Researcher: The target is a bacterial GNAT family N-acetyltransferase: HHIIVNEIDEKIISSCVCVIIPNLTRNARSYAFIENVVTHADYRGMGYASECLNFAGEIAKKENCYKMMLLTGSKDESTLNFYKNAGYNCADKTAFIQWIK

The starting nanobody, numbered sequentially, is: DVQLVESGGGLVQPGGSLRLSCAASGRTFRSLIMGWFRQAPGKAREFVVAITRDGKTDDAVSLEGRFTISRDNAKNTVYLQINSLRPEDTAVYYCASRFRILGASVPDENYYFYWGQGTLVTVSS

Predicted complex (target, then binder):
């Protein structure tokens, strides 16, 4: 997996994790799962998280992935709109979670 | 979405100097590590030097400090100053860009995913 960072003045101010998952379907093409999209509070709204997602997209293309997907625990409209504006839809799949212990 | 265009290559005599330019376009330039690679005839492409957003550099030790990278973020341009040119410096020079990945080696070309077309530098007497 890849930990993608934006750094200003030797501080990591935005990051995400891109995980490439092997797949036996879709002509054995992999897919990418995006985790831990984070931007430092003082740097929000400046496009840094979008840059991290764009870099994850370039990794996914290089790895011949057929899709990228993510889950968010946030219900905030601003967070949901951020992902929708980045091209992620929330209608095609249903997520289920089971917490362990 | 990043396009890279090199310029400044040409024919120079041994001992001369040359400045290569790489013009970048695209909305992600400010976050990229920019680097130079070169490929001599019949040889594998090799890392020359890279520069971070904040101006920190990483260079190939074997080049003895003759290659200096600089970056002008206002012009979206990266420069490679080559001094004391030698015949073995004859190569196609490529501008390339990558994102920062924690733990990943900066010289590793597999992490550079935007590449220019290259500019030829010929050093001959």
């Amino acid at each position: 997996h890849h930990i993608i960072v934006n750094e200003i003045d030797e501080k990591i101010i935005s990051s995400c994790v891109c995980v490439i998952i092997p797949n036996l379907t879709r002509n054995a093409r992999s897919y990418a799962f995006i985790e831990n999209v984070v931007t430092h509070a003082d740097y929000r709204g400046m496009g840094y998280a979008s840059e991290c997602l764009n870099f994850a997209g370039e990794i996914a293309k290089k790895e011949n992935c057929y899709k990228m997907m993510l889950l968010t625990g946030s219900k905030d409209e601003s967070t949901l709109n951020f992902y929708k504006n980045a091209g992620y839809n929330c209608a095609d799949k249903t997520a289920f979670i089971q917490w362990i212990k | 979405d990043v396009q890279l265009v090199e310029s400044g290559g040409g024919l120079v005599q041994p001992g001369g100097s040359l400045r290569l330019s790489c013009a970048a376009s695209g909305r992600t330039f400010r976050s990229l590590i920019m680097g130079w690679f070169r490929q001599a005839p019949g040889k594998a492409r090799e890392f020359v030097v890279a520069i971070t957003r904040d101006g920190k550099t990483d260079d190939a030790v074997s080049l003895e400090g003759r290659f200096t990278i600089s970056r002008d973020n206002a012009k979206n341009t990266v420069y490679l100053q080559i001094n004391s040119l030698r015949p073995e410096d004859t190569a196609v020079y490529y501008c390339a860009s990558r994102f920062r990945i924690l733990g990943a080696s900066v010289p590793d070309e597999n992490y550079y995913f935007y590449w220019g077309q290259g500019t030829l530098v010929t050093v001959s007497s």

Modeller: All structures and outcomes here are computed, and none has been checked by experiment.

Researcher: What happens with Y111D and F113L together?

Modeller: The mutant is a poorer predicted binder than the start. In the binder's CDR3, F113 originally rests against the target's helical F55 and E58, while Y111 only grazes target H2. The mutant cannot be placed reliably, so its contacts are unknown, and either lost aromatic ring could be responsible.

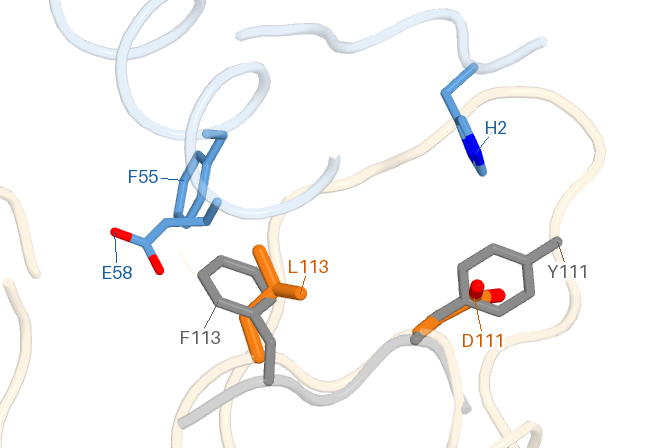
Y111D and F113L near target H2, F55 and E58, with old side chains gray, new ones orange and target residues blue. Here and below, any dashes link polar atoms that lie close in one sampled model; the text counts only contacts that most of the models share.

Researcher: And L102F alone?

Modeller: It is also a poorer predicted binder. Binder L102 makes a backbone-to-backbone hydrogen bond with target strand residue I3 and lies against I3 and V5. The larger ring may fit that strand less well, but there is no dependable pose to confirm it.

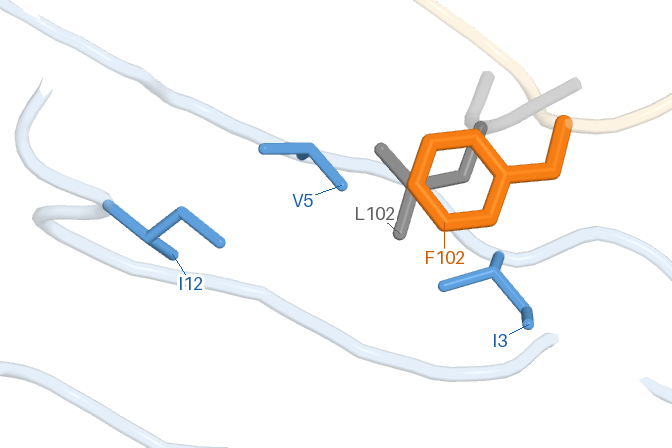
L102F beside target I3, V5 and I12.

Researcher: How does N110W fare?

Modeller: This is a better predicted binder and becomes the best design so far. Binder N110 hardly reaches target K62, whereas tryptophan contacts target H2, I59, K62 and E63, with a backbone hydrogen bond to K62. The broad ring probably helps by bridging strand and helix. Nearby, binder Y111 gains a hydrogen bond to H2, and binder I101 shifts from H2 to target I3 and I4.

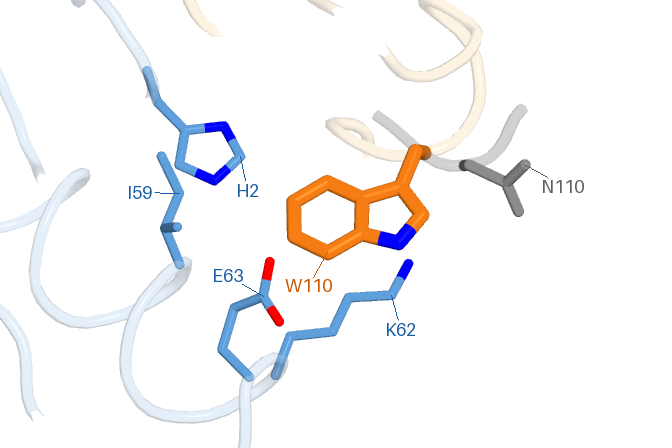
N110W among target H2, I59, K62 and E63.

Researcher: What about adding D54S and F99L?

Modeller: The pair gives a better predicted binder, and both edits are kept. In CDR2, D54 hydrogen-bonds to the backbone of target D9 and E10 but holds its negative charge close to that of D9. Serine merely brushes E10. Binder L99 touches the same target residues as phenylalanine: I4, N6, E51 and F55. Binder R30 loses its links to target M46, Y48 and E51. Relief of repulsion is a plausible benefit, though neither edit is isolated.

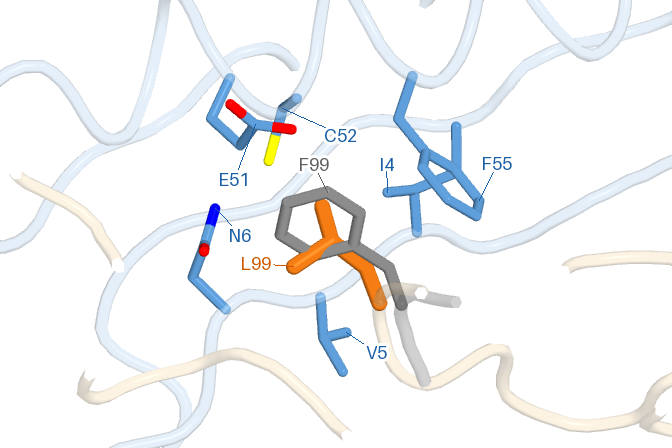
F99L with target I4, N6, E51 and F55 around it.

Researcher: What do S31A and Y114L do?

Modeller: They make it a poorer predicted binder than the best design so far. Binder A31 still touches target N6 and adds Y48, but loses serine's hydrogen bond to N6. Binder Y114 hydrogen-bonds to target E51 and leans on E51 and F55, while leucine holds no lasting contact. Losing either hydroxyl, or the ring, could account for the decline.

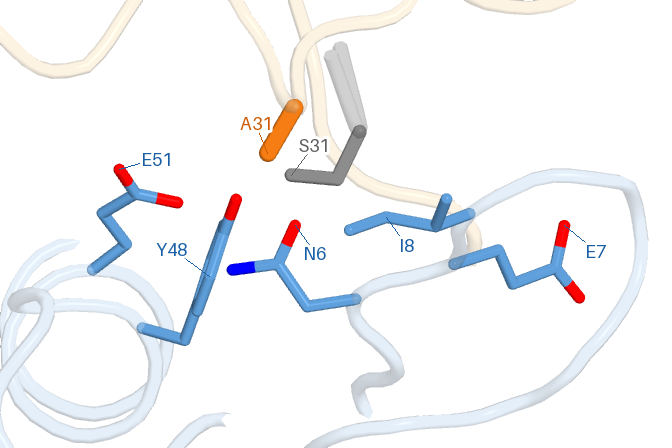
S31A near target N6, Y48 and E51.

Researcher: How about R100E with L102K?

Modeller: That mutant is a far poorer predicted binder. Both positions keep their backbone hydrogen bonds to the target strand, but binder E100 loses the salt bridge to target E7, and binder K102 loses leucine's contact with target V5. Backbone pairing alone seems insufficient: an acid near E7 and a charge beside hydrophobic strand residues are both plausible costs.

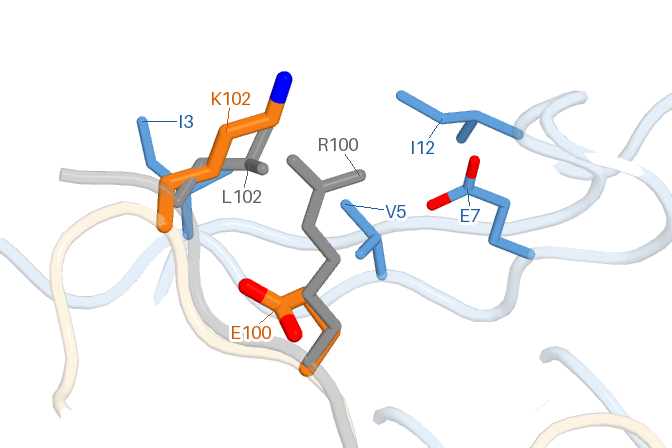
R100E and L102K along target I3, V5, E7 and I12.

Researcher: And R27M with R30G?

Modeller: Predicted binding is about unchanged, and the edits are not adopted. In CDR1, R27 touches target M46 and R30 touches target I8, while neither replacement keeps a steady contact. Those arginine contacts appear to contribute little in this design.

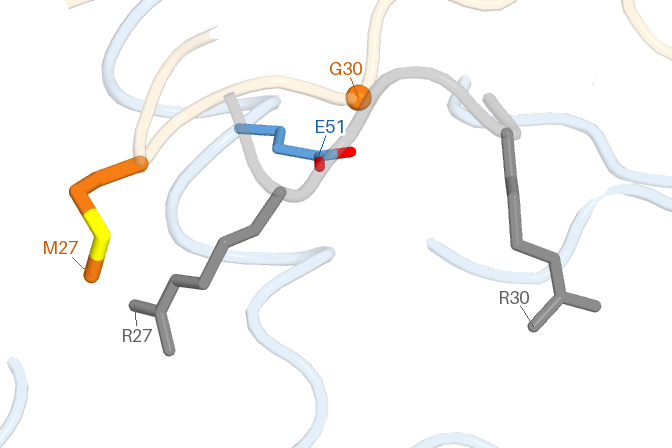
R27M and R30G with target E51, the old binder overlaid on the new pose.

Researcher: What comes of R100M and W110Q?

Modeller: The result is a poorer predicted binder. Binder M100 keeps the backbone bond and contact with target V5 but cannot form the salt bridge to E7. Binder Q110 touches and hydrogen-bonds to target K62, giving up tryptophan's reach to H2, I59 and E63. Both the missing charge and the reduced coverage may matter.

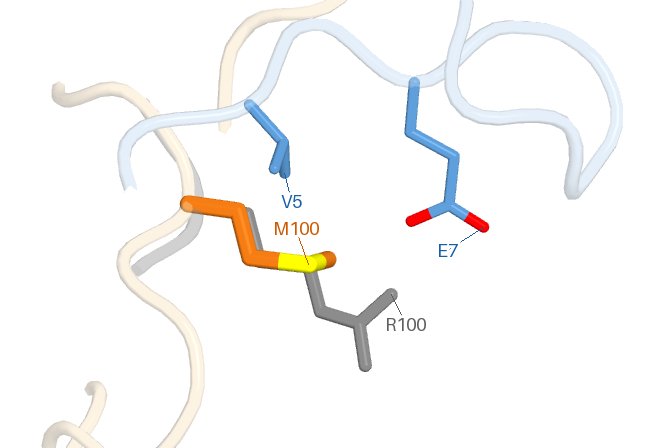
R100M beside target V5 and E7.

Researcher: What about L99P and R100Y?

Modeller: This too is a poorer predicted binder. Binder P99 retains only target F55, dropping I4, N6 and E51. Binder Y100 keeps the backbone bond and still touches target V5 and E7, but without a salt bridge. Binder R30 regains its links to target M46, Y48 and E51, apparently too little to compensate.

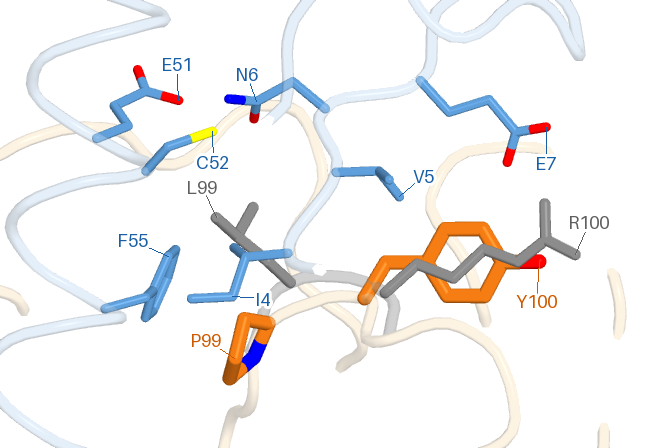
L99P and R100Y near target I4, V5, N6, E7, E51 and F55.

Researcher: How do R27H and Y111D turn out?

Modeller: Together they yield a far poorer predicted binder. Binder H27 adds hydrogen bonds to the backbone of target M46 and G47, where arginine only touches M46. However, binder Y111 hydrogen-bonds to target H2 and sits against H2, F55 and I59, whereas aspartate scarcely meets F55. Binder W110 also loses I59. A short, charged side chain probably suits this largely hydrophobic patch badly, although Y111D is not tested alone.

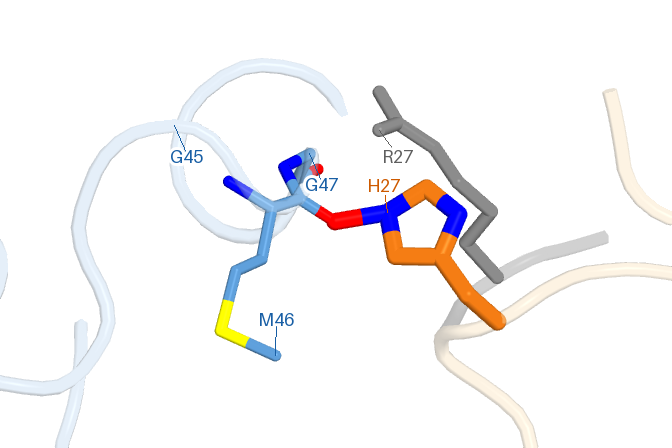
R27H next to target G45, M46 and G47.

Researcher: And T28R combined with R100M?

Modeller: It is a poorer predicted binder. At binder position 28, arginine keeps target E51 and trades Y48 for a hydrogen bond to the M46 backbone. Binder M100 touches target V5 and E7 without the salt bridge, and binder Y111 slips off target F55 and I59. Every mutant replacing R100 loses that bridge and fares worse, which suggests the charge matters, though each carries another edit.

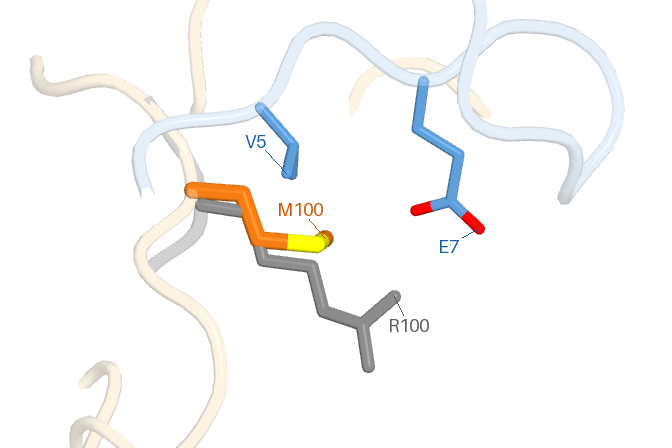
R100M with target V5 and E7.

Researcher: What does Y114A do by itself?

Modeller: That single edit makes a poorer predicted binder. Alanine loses tyrosine's hydrogen bond to target E51 and its contacts with E51 and F55. Here the loss belongs to binder position 114, presumably because a methyl group cannot reach the helix. The earlier leucine also fails to hold contact there.

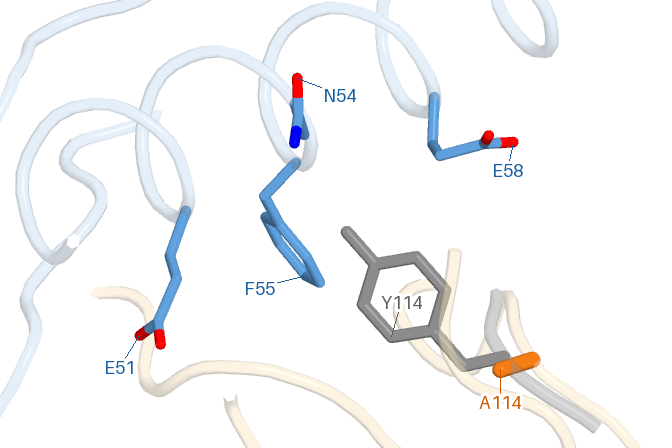
Y114A facing target E51, N54, F55 and E58.

Researcher: How about R27D and L99M?

Modeller: This mutant is a better predicted binder, and both edits join the best design so far. Binder D27 leaves target M46 and just skims E51. Binder M99 keeps target I4, E51 and F55 and exchanges N6 for C52, so its flexible chain may settle better between strand and helix. Binder R30 also recovers its salt bridge to target E51, its hydrogen bond to the M46 backbone and its contact with Y48. The credit cannot be divided between the edits.

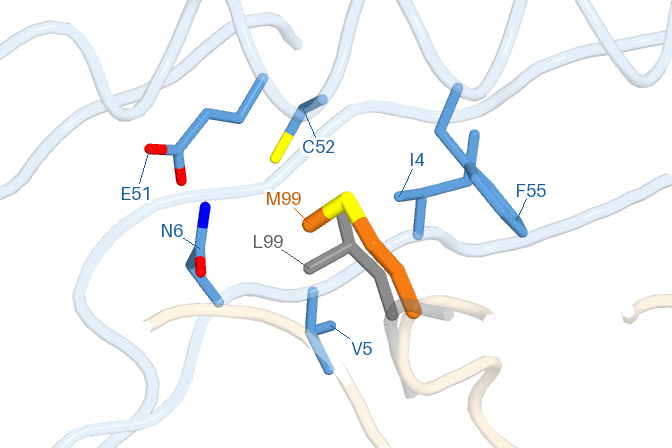
L99M among target I4, N6, E51, C52 and F55.

Researcher: What happens with I101V and W110Y?

Modeller: They produce a better predicted binder, and both carry forward. Binder V101 touches target H2 in place of isoleucine's I3, I4 and F55. Binder Y110 stays against target H2, K62 and E63, loses I59 and the backbone bond to K62, and gains a hydrogen bond to E63. A ring with a polar tip may suit these charged helix residues, but the valine could contribute too.

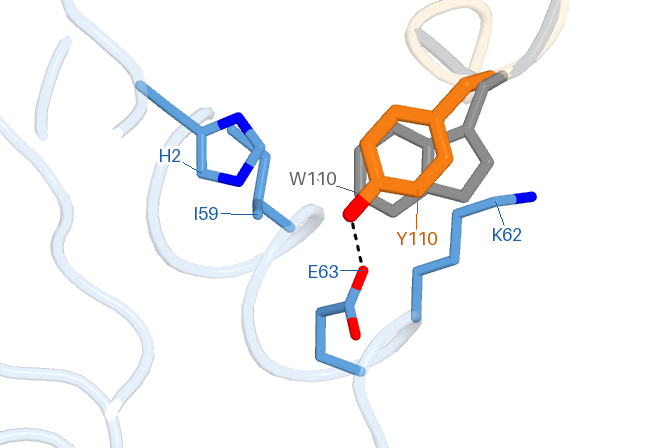
W110Y beside target H2, I59, K62 and E63.

Researcher: And R53Y with V101F?

Modeller: That is a far poorer predicted binder. Binder R53 rests on target I8, a contact tyrosine does not maintain. Binder F101 extends from target H2 to I4, F55 and I59, while binder R30 loses its bonds to target M46 and E51, and binder R98 loses F55. The bulky ring may disturb the overall fit despite touching more, but the contacts do not settle the cause.

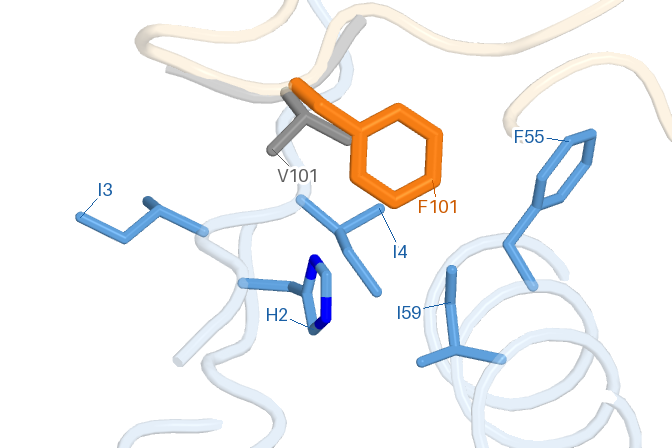
V101F near target H2, I3, I4, F55 and I59.

Researcher: What about R53F and Y111V?

Modeller: Again the mutant is a far poorer predicted binder. The edits replace binder R53, which touches target I8, and binder Y111, which hydrogen-bonds to target H2 and covers F55 and I59. Valine has neither the hydroxyl nor the reach, but the pose is too uncertain to show new contacts or to blame either edit.

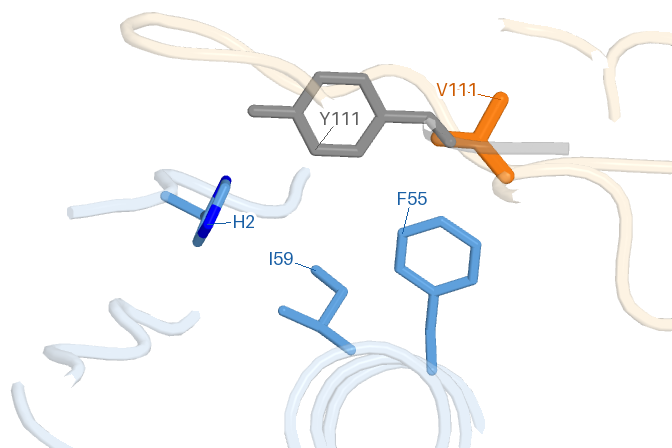
Y111V with target H2, F55 and I59.

Researcher: Which design is best overall?

Modeller: The one carrying R27D, D54S, F99M, I101V and N110Y relative to the start. It is a far better predicted binder than the starting nanobody, with a confidently modelled interface. Its sequence is: DVQLVESGGGLVQPGGSLRLSCAASGDTFRSLIMGWFRQAPGKAREFVVAITRSGKTDDAVSLEGRFTISRDNAKNTVYLQINSLRPEDTAVYYCASRMRVLGASVPDEYYYFYWGQGTLVTVSS

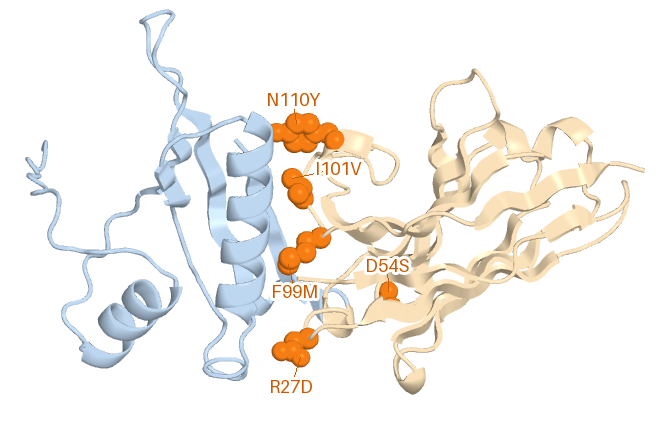
The whole final complex, with the target pale blue, the binder pale orange and side chains that differ from the start as orange spheres.

Researcher: So what does this target want from a binder?

Modeller: The predictions favor a CDR3 that pairs with the target strand at I3 and V5 while covering the neighboring helix. Binder R100 and L102 supply the backbone pairing, with a positive charge for target E7 and an aliphatic side chain for I3 and V5. A flexible hydrophobic residue at binder 99 fits between target I4, C52 and F55, alongside a small one at binder 101.

Along the helix, they favor aromatic binder residues: tyrosine or tryptophan at 110 for target H2, K62 and E63, Y111 and F113 over target F55 and I59, and tyrosine at 114. Binder R30, S31 and R53 add outlying contacts, though R30 seems dispensable in one design.

The predictions argue against removing the charge at binder 100, placing phenylalanine or lysine at 102, or stripping the rings that face the helix. Bulk at 101, aromatics at 53 and an acid at 54 near target D9 also look unfavorable. Most of these preferences come from paired edits, so the firmest are those seen alone: tryptophan over asparagine at 110, leucine over phenylalanine at 102, and tyrosine over alanine at 114.